The target is a nucleotidyltransferase domain-containing protein from the PVC group of bacteria.

Target sequence: MSPRKRQNLLLEIKDRLDSVYGHRMKGLILYGSEARGNSRRDSDIDLLVLLDGKINYGRDLLRNISALYPISRRLGRRISAKPASDKEYSEVQCPLYQRIHQEGIRI

Starting nanobody, numbered sequentially along its chain: DVQLQASGGGSVQAGGSLRLSCVASQNISGSITMGWYRQVPGSQRERVALILFEATRYAGSVEGRFTISRDNAKNSIYLQMNNLKPEDSAVYYCRAELPYGYWGQGTQVTVSS

Structure prediction before any mutation:
């Protein structure tokens, strides 16, 4: 995927999630192989969606899936957009969040 | 930590122009996403303009009139606002996505008819 196409894709994802969450949206972080620059054509796009307030993981995950499904279908790649507490992420004690702090790209 | 200082607001007649500036206290070349937001009393902040890498996005109400830009050498983000309307009157805030999201303190724009 060309650099311009990648930038437009990430912008479209951010626009969609910003629209879904409004002021609850505190951040969006790309991580995994796409952030490291070693993704394969069929690799997932891994995103952490940082939200204000209490997370309902099942509901918020389904909301992310529904919002991003048209993009994922058009792209032919899975988009894994995990909801997470902005507060928990900033106070990080778990291996996943530590890795994302080290290699993630905040968009 | 990181401070964003917004300036360039003021009073202007409808149809006029203003250029807002936002200067960061540290290097912003690593920031992927930056933006301008505005707020009127009693409402929530709304996104006005966004720059993500080299791609830009604008609110529909300002499309064609406003231009966001960045100058990494000056640690600065700009908003050029042309053909201003009374509806554009608000406090304008800059935001940068660094290791965290940081806000500027805001600059008032007042457009008189």
């Amino acid at each position: 995927m060309s650099p311009r196409k990648r930038q437009n894709l990430l912008l479209e994802i951010k626009d969609r999630l910003d629209s879904v969450y409004g002021h609850r949206m505190k951040g969006l972080i790309l991580y995994g192989s796409e952030a490291r620059g070693n993704s394969r054509r069929d690799s997932d796009i891994d995103l952490l969606v940082l939200l204000d307030g209490k997370i309902n993981y099942g509901r918020d995950l389904l909301r992310n899936i529904s919002a991003l499904y048209p993009i994922s279908r058009r792209l032919g790649r899975r988009i894994s957009a995990k909801p997470a507490s902005d507060k928990e992420y900033s106070e990080v004690q778990c291996p996943l969040y530590q890795r994302i702090h080290q290699e993630g790209i905040r968009i | 930590d990181v401070q964003l200082q917004a300036s360039g607001g003021g009073s202007v007649q409808a149809g006029g122009s203003l250029r807002l500036s936002c200067v960061a206290s540290q290097n912003i070349s690593g920031s992927i996403t930056m933006g301008w937001y505005r707020q009127v009393p009693g409402s929530q902040r709304e996104r006005v303009a966004l720059i993500l890498f080299e791609a830009t996005r604008y609110a529909g109400s300002v499309e064609g009139r406003f231009t966001i830009s960045r100058d990494n050498a000056k640690n600065s983000i700009y908003l050029q606002m042309n053909n201003l309307k009374p509806e554009d009157s608000a406090v304008y805030y800059c935001r940068a996505e660094l290791p965290y999201g940081y806000w500027g303190q805001g600059t008032q724009v007042t457009v008189s008819s």

All structures here are models, and the effects on binding are estimates drawn from them that no experiment has tested.

The first design makes the replacement R57H in the nanobody's CDR2 and is predicted to be strongly deleterious. Arg57 lies against a target helix, touching Leu11 and forming a salt bridge with Asp15. Histidine is shorter and mostly uncharged, so it probably cannot fill this role, and the variant yields no reliable model of the complex. The starting sequence remains the template.

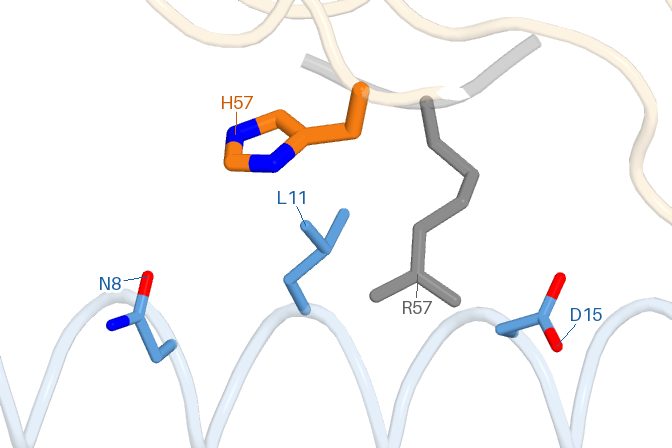
R57H near target Asn8, Leu11 and Asp15, with the old side chain in gray, the new one in orange and target residues in blue, as in all close-ups. The close-ups each come from a single predicted structure, whose polar contacts are dashed; a bond that most other predictions lack is treated as absent in the text.

The second design combines E54G in CDR2 with P99S and Y100R in CDR3, for a predicted gain. The backbone hydrogen bond from Glu54 to target Gln7 disappears, and glycine only grazes that residue. Pro99 and Tyr100 both brush target Arg106; afterward Ser99 has no consistent partner and Arg100 stays peripheral. These contacts do not explain the gain, and no single replacement can be credited. This design becomes the template.

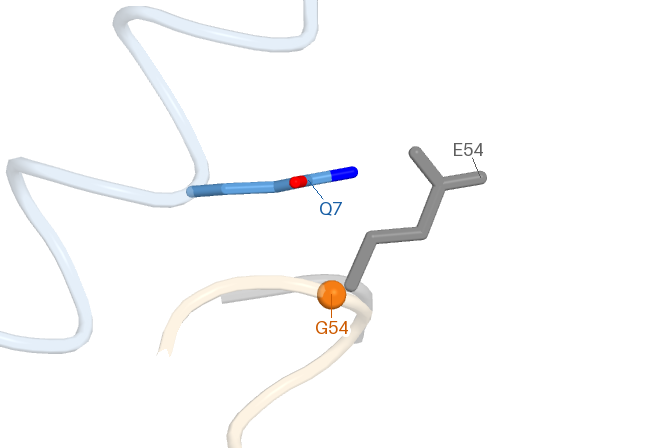
E54G beside target Gln7.

With R57S, the design scores below the template. Like the template's arginine, serine touches target Leu11, and it also forms a hydrogen bond to Asp15. Taken with the histidine result, this suggests that a long, positive side chain suits this acidic spot better than a shorter polar one. Arg57 stays.

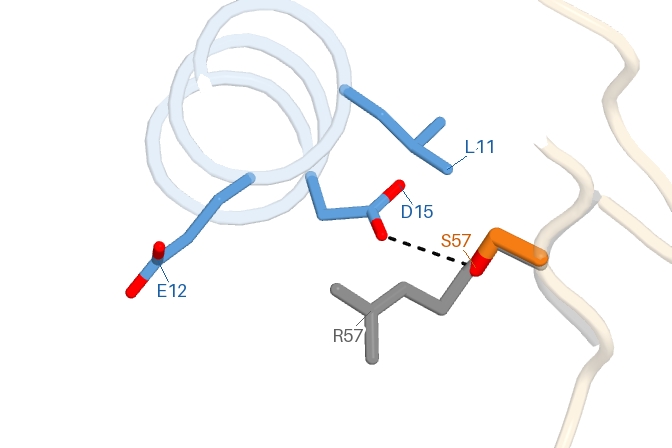
R57S with target Leu11, Glu12 and Asp15.

The CDR2 replacement F53Y is predicted to be beneficial. Both rings rest against Gln7 on the target helix. Tyrosine's hydroxyl may suit these partly polar surroundings, although no new hydrogen bond appears to account for the gain. Tyr53 enters the template.

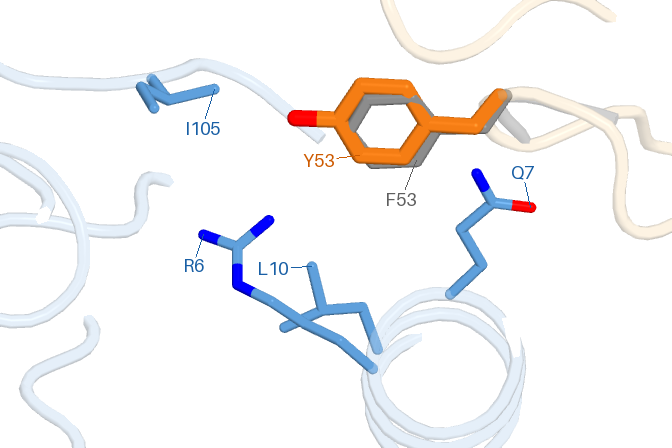
F53Y among target Arg6, Gln7, Leu10 and Ile105.

At the same position, Y53I is expected to give a much weaker binder. Isoleucine is hydrophobic, but its branched shape lacks the flat face that phenylalanine and tyrosine present to target Gln7. The complex can no longer be modeled with confidence, which suggests that the ring matters. The template keeps tyrosine.

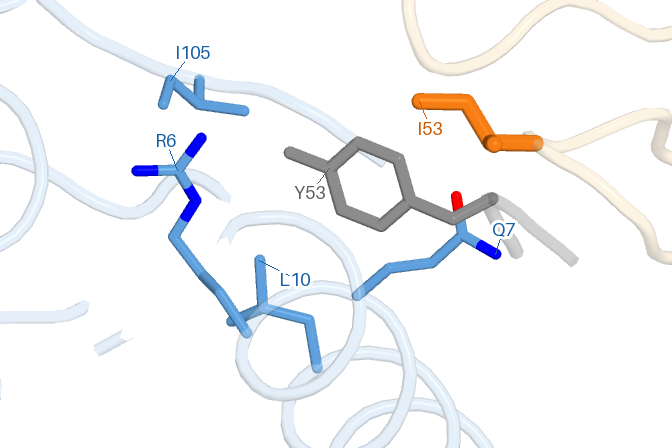
Y53I among target Arg6, Gln7, Leu10 and Ile105.

In CDR3, E97D brings a large predicted loss. Glu97 lies against Arg106, in a target loop, and forms a salt bridge with it. Aspartate keeps the charge but is one methylene shorter, and no dependable binding arrangement emerges. Reach appears to matter as well as charge, and Glu97 is retained.

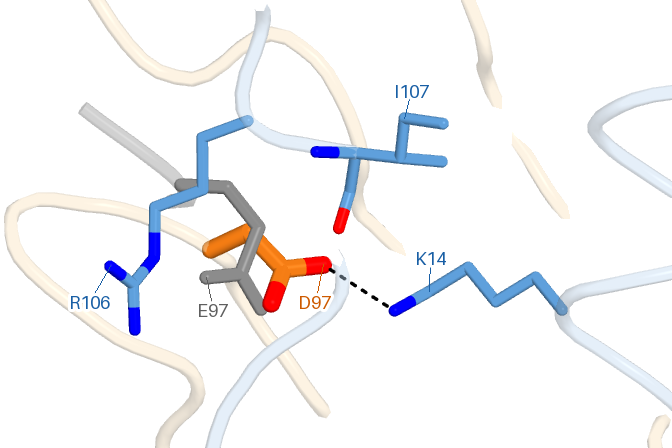
E97D with target Lys14, Arg106 and Ile107.

The design carrying I32V in CDR1 scores above the template. Ile32 contacts target Ile105 and Ile107, whereas the smaller valine has no persistent partner. Elsewhere, nanobody Gln44 gains a hydrogen bond to the backbone of target His23, Ala55 settles against Asn8, and Arg47 packs against Asp15 while giving up its salt bridge to Asp18. Trimming this side chain may let the rest of the nanobody seat better. Val32 is carried forward.

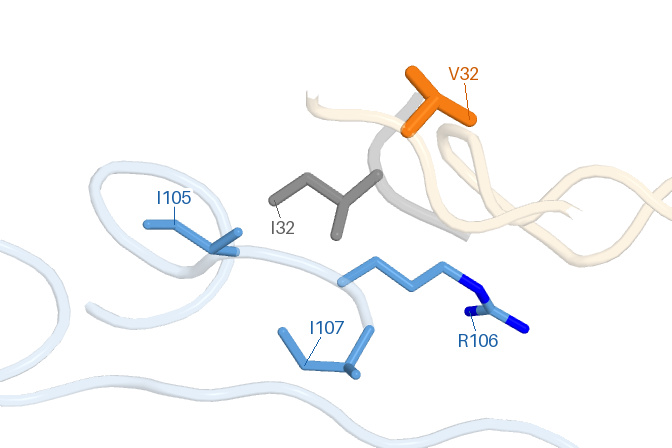
I32V near target Ile105, Arg106 and Ile107.

The replacement A55Q in CDR2 is predicted to be harmful. Ala55 sits against target Gln7 and Asn8. Glutamine keeps these contacts, extends to Arg4 and hydrogen-bonds to Asn8, so the contacts alone do not explain the loss. A larger side chain may be awkward so close to the helix. The template is unchanged.

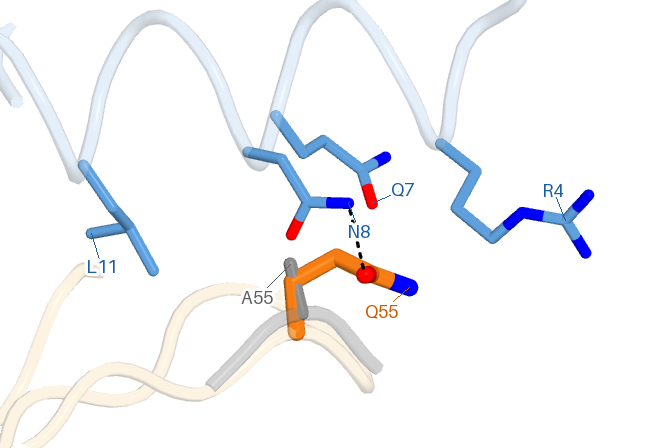
A55Q with target Arg4, Gln7, Asn8 and Leu11.

L98Q, in CDR3, is predicted to be neutral. Leucine and glutamine each make only glancing contact with target Arg106, which probably explains why a change of polarity matters so little. Leu98 is kept.

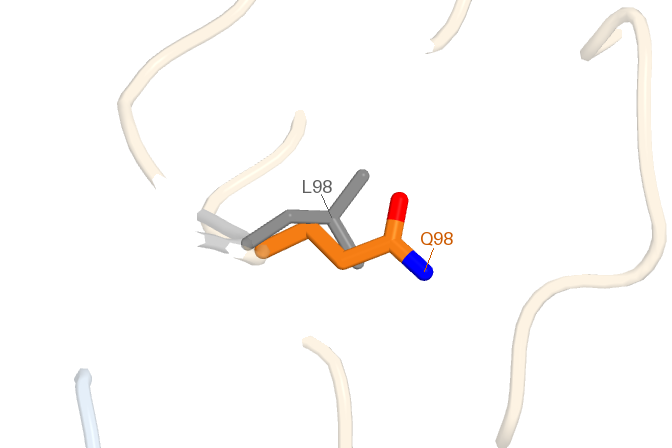
L98Q, with no target residue close enough to be drawn.

Further along CDR3, G101L scores far below the template. Gly101 just brushes target Arg106, and leucine adds faint contact with Met25 and Lys26. Nanobody Gln44 and Arg95 lose their hydrogen bonds to the backbones of target His23 and Lys26, respectively. Arg95 leaves Arg106 for a salt bridge with Asp18, near the like-charged Lys14, and nanobody Leu98 gains a backbone hydrogen bond to Arg106. The added bulk seems to disturb more than these new bonds repay, so glycine stays.

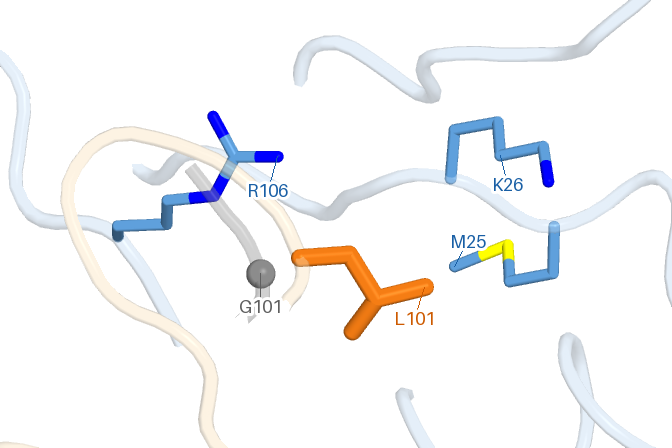
G101L with target Met25, Lys26 and Arg106.

The CDR3 replacement R95P gives a predicted loss. Arg95 sits unfavorably close to the positive Arg106 of the target, but it hydrogen-bonds to the backbone of Lys26, in a target strand. Proline cannot donate that bond and loses regular contact with the target. The nanobody shifts: its Ser31 and Val32 engage Arg106 and Leu50 meets Asp15, while Thr33 leaves Ile107 and Gln44 leaves His23. Either the missing bond or proline's backbone constraint could be responsible. Arg95 remains.

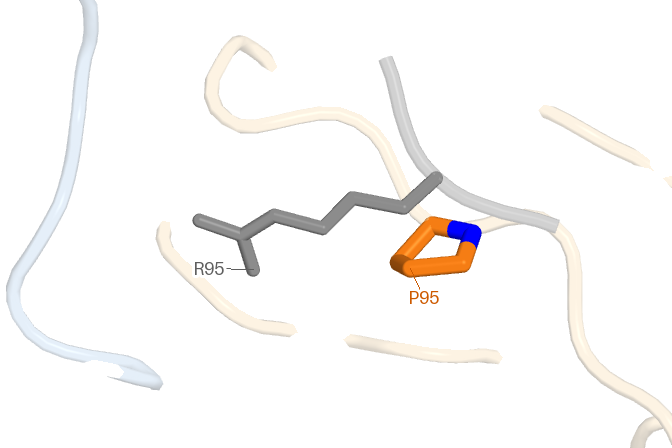
R95P, with the old binder laid onto the new pose and no target residue close enough to be drawn.

A55M is expected to make a much weaker binder. Methionine keeps alanine's contacts with target Gln7 and Asn8 and reaches Arg4, but nanobody Gln44 loses its hydrogen bond to the His23 backbone. Since polar and nonpolar extensions both score below alanine, size is the likely difficulty. The template keeps Ala55.

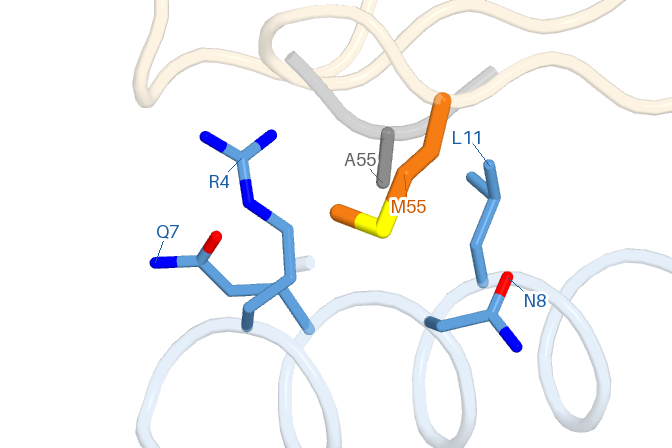
A55M with target Arg4, Gln7, Asn8 and Leu11.

S99Q is predicted to be harmless, though no more helpful than serine. Either side chain lies at the margin of the interface, scarcely reaching target Arg106, so this CDR3 position seems to have little at stake. Ser99 is left in place.

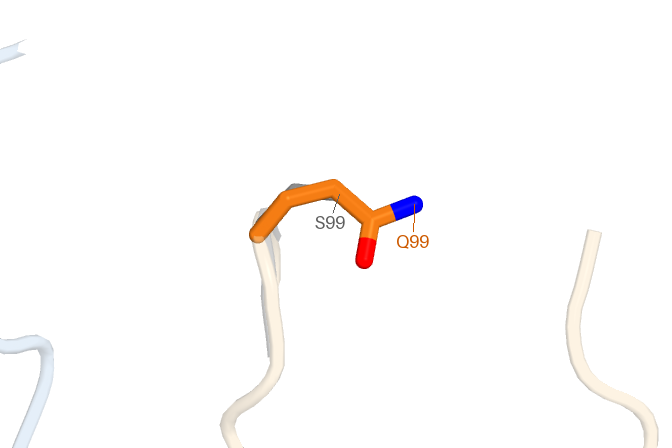
S99Q, with no target residue close enough to be drawn.

Tried in the current template, E97D is again predicted to be severely deleterious. Glu97 now lies against target Lys14, Arg106 and Ile107, forming salt bridges with the lysine and the arginine. With aspartate, the model again finds no trustworthy placement, reinforcing the inference that glutamate's length is needed. Glu97 stays.

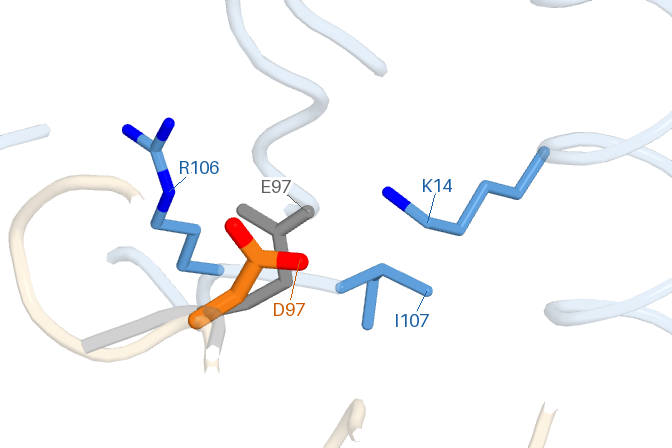
E97D with target Lys14, Arg106 and Ile107, the variant laid onto the earlier design's pose.

For G101N, the predicted loss is large. Where glycine only skims target Arg106, asparagine hydrogen-bonds to the backbone of Lys26. Nanobody Arg95 loses its own bond to that backbone and moves away from Arg106, and Gln44 loses its bond to the His23 backbone. Leucine disrupts the same bonds, suggesting that this position needs glycine's small size or backbone freedom. The template is retained.

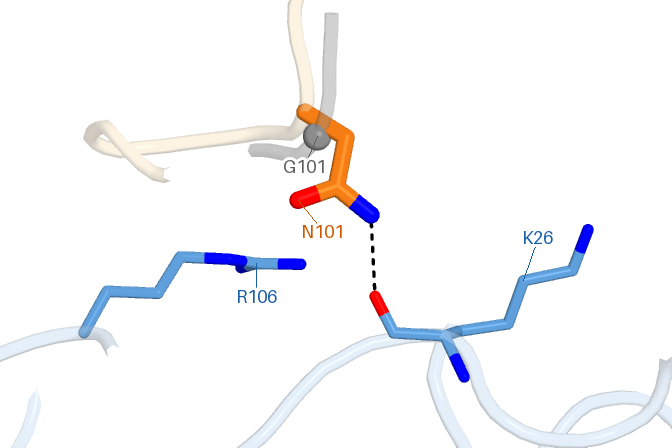
G101N with target Lys26 and Arg106.

A design combining T33S in CDR1, T56I in CDR2 and G101E in CDR3 scores far below the template. Thr33 normally rests on target Lys14 and Ile107, Thr56 lightly touches Asn8 and Leu11, and Gly101 borders Arg106. The variant gives no credible complex in which to trace new contacts. Losing Gly101 is a plausible cause given the earlier results, but the effects cannot be separated. None of these replacements is kept.

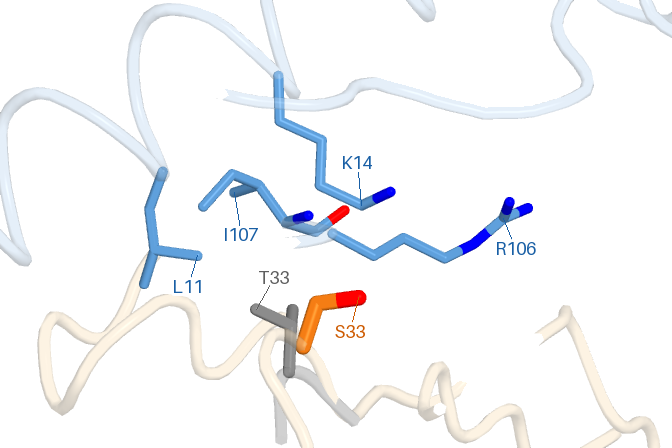
T33S with target Leu11, Lys14, Arg106 and Ile107, the variant laid onto the earlier design's pose.

The best design overall is the seventh, which carries I32V, F53Y, E54G, P99S and Y100R. It has a confidently modeled interface and is expected to be a much stronger binder than the starting nanobody.

Final sequence: DVQLQASGGGSVQAGGSLRLSCVASQNISGSVTMGWYRQVPGSQRERVALILYGATRYAGSVEGRFTISRDNAKNSIYLQMNNLKPEDSAVYYCRAELSRGYWGQGTQVTVSS

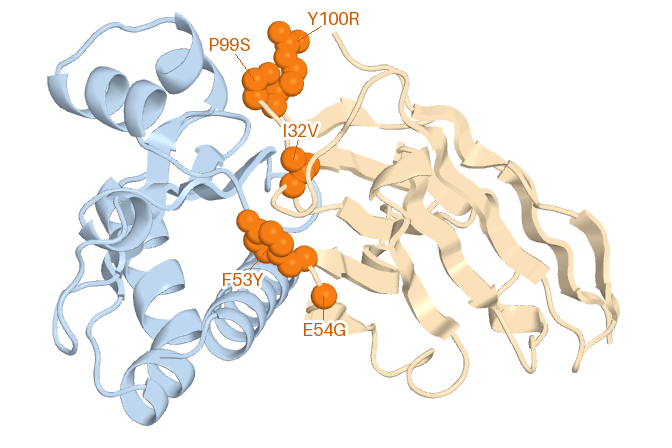
The final complex, with the target in pale blue, the nanobody in pale orange and side chains that differ from the start as orange spheres.

Along the target's helical face, the predictions favor an aromatic ring at nanobody position 53, preferably tyrosine, against Gln7, and a small alanine at 55 against Gln7 and Asn8. They favor a long, positive arginine at 57, lying along Leu11 and Glu12 and pairing with Asp15. Nanobody Leu50 and Leu52 also cover Leu11, and the framework's Arg47 pairs with Asp15, although these positions are not varied here.

At the neighboring strand and loops, the predictions favor glutamate at nanobody position 97, long enough to bridge target Lys14 and Arg106, with Thr33 resting on Lys14 and Ile107. The hydrogen bonds from nanobody Arg95 and Gln44 to the backbones of target Lys26 and His23 appear worth preserving. Valine is preferred to isoleucine at 32, while the peripheral positions 98 and 99 each tolerate glutamine.

The changes the predictions disfavor are shortening Arg57 or Glu97, removing the ring at 53, placing proline at 95, and enlarging Ala55 or Gly101, even when the larger side chain adds contacts of its own.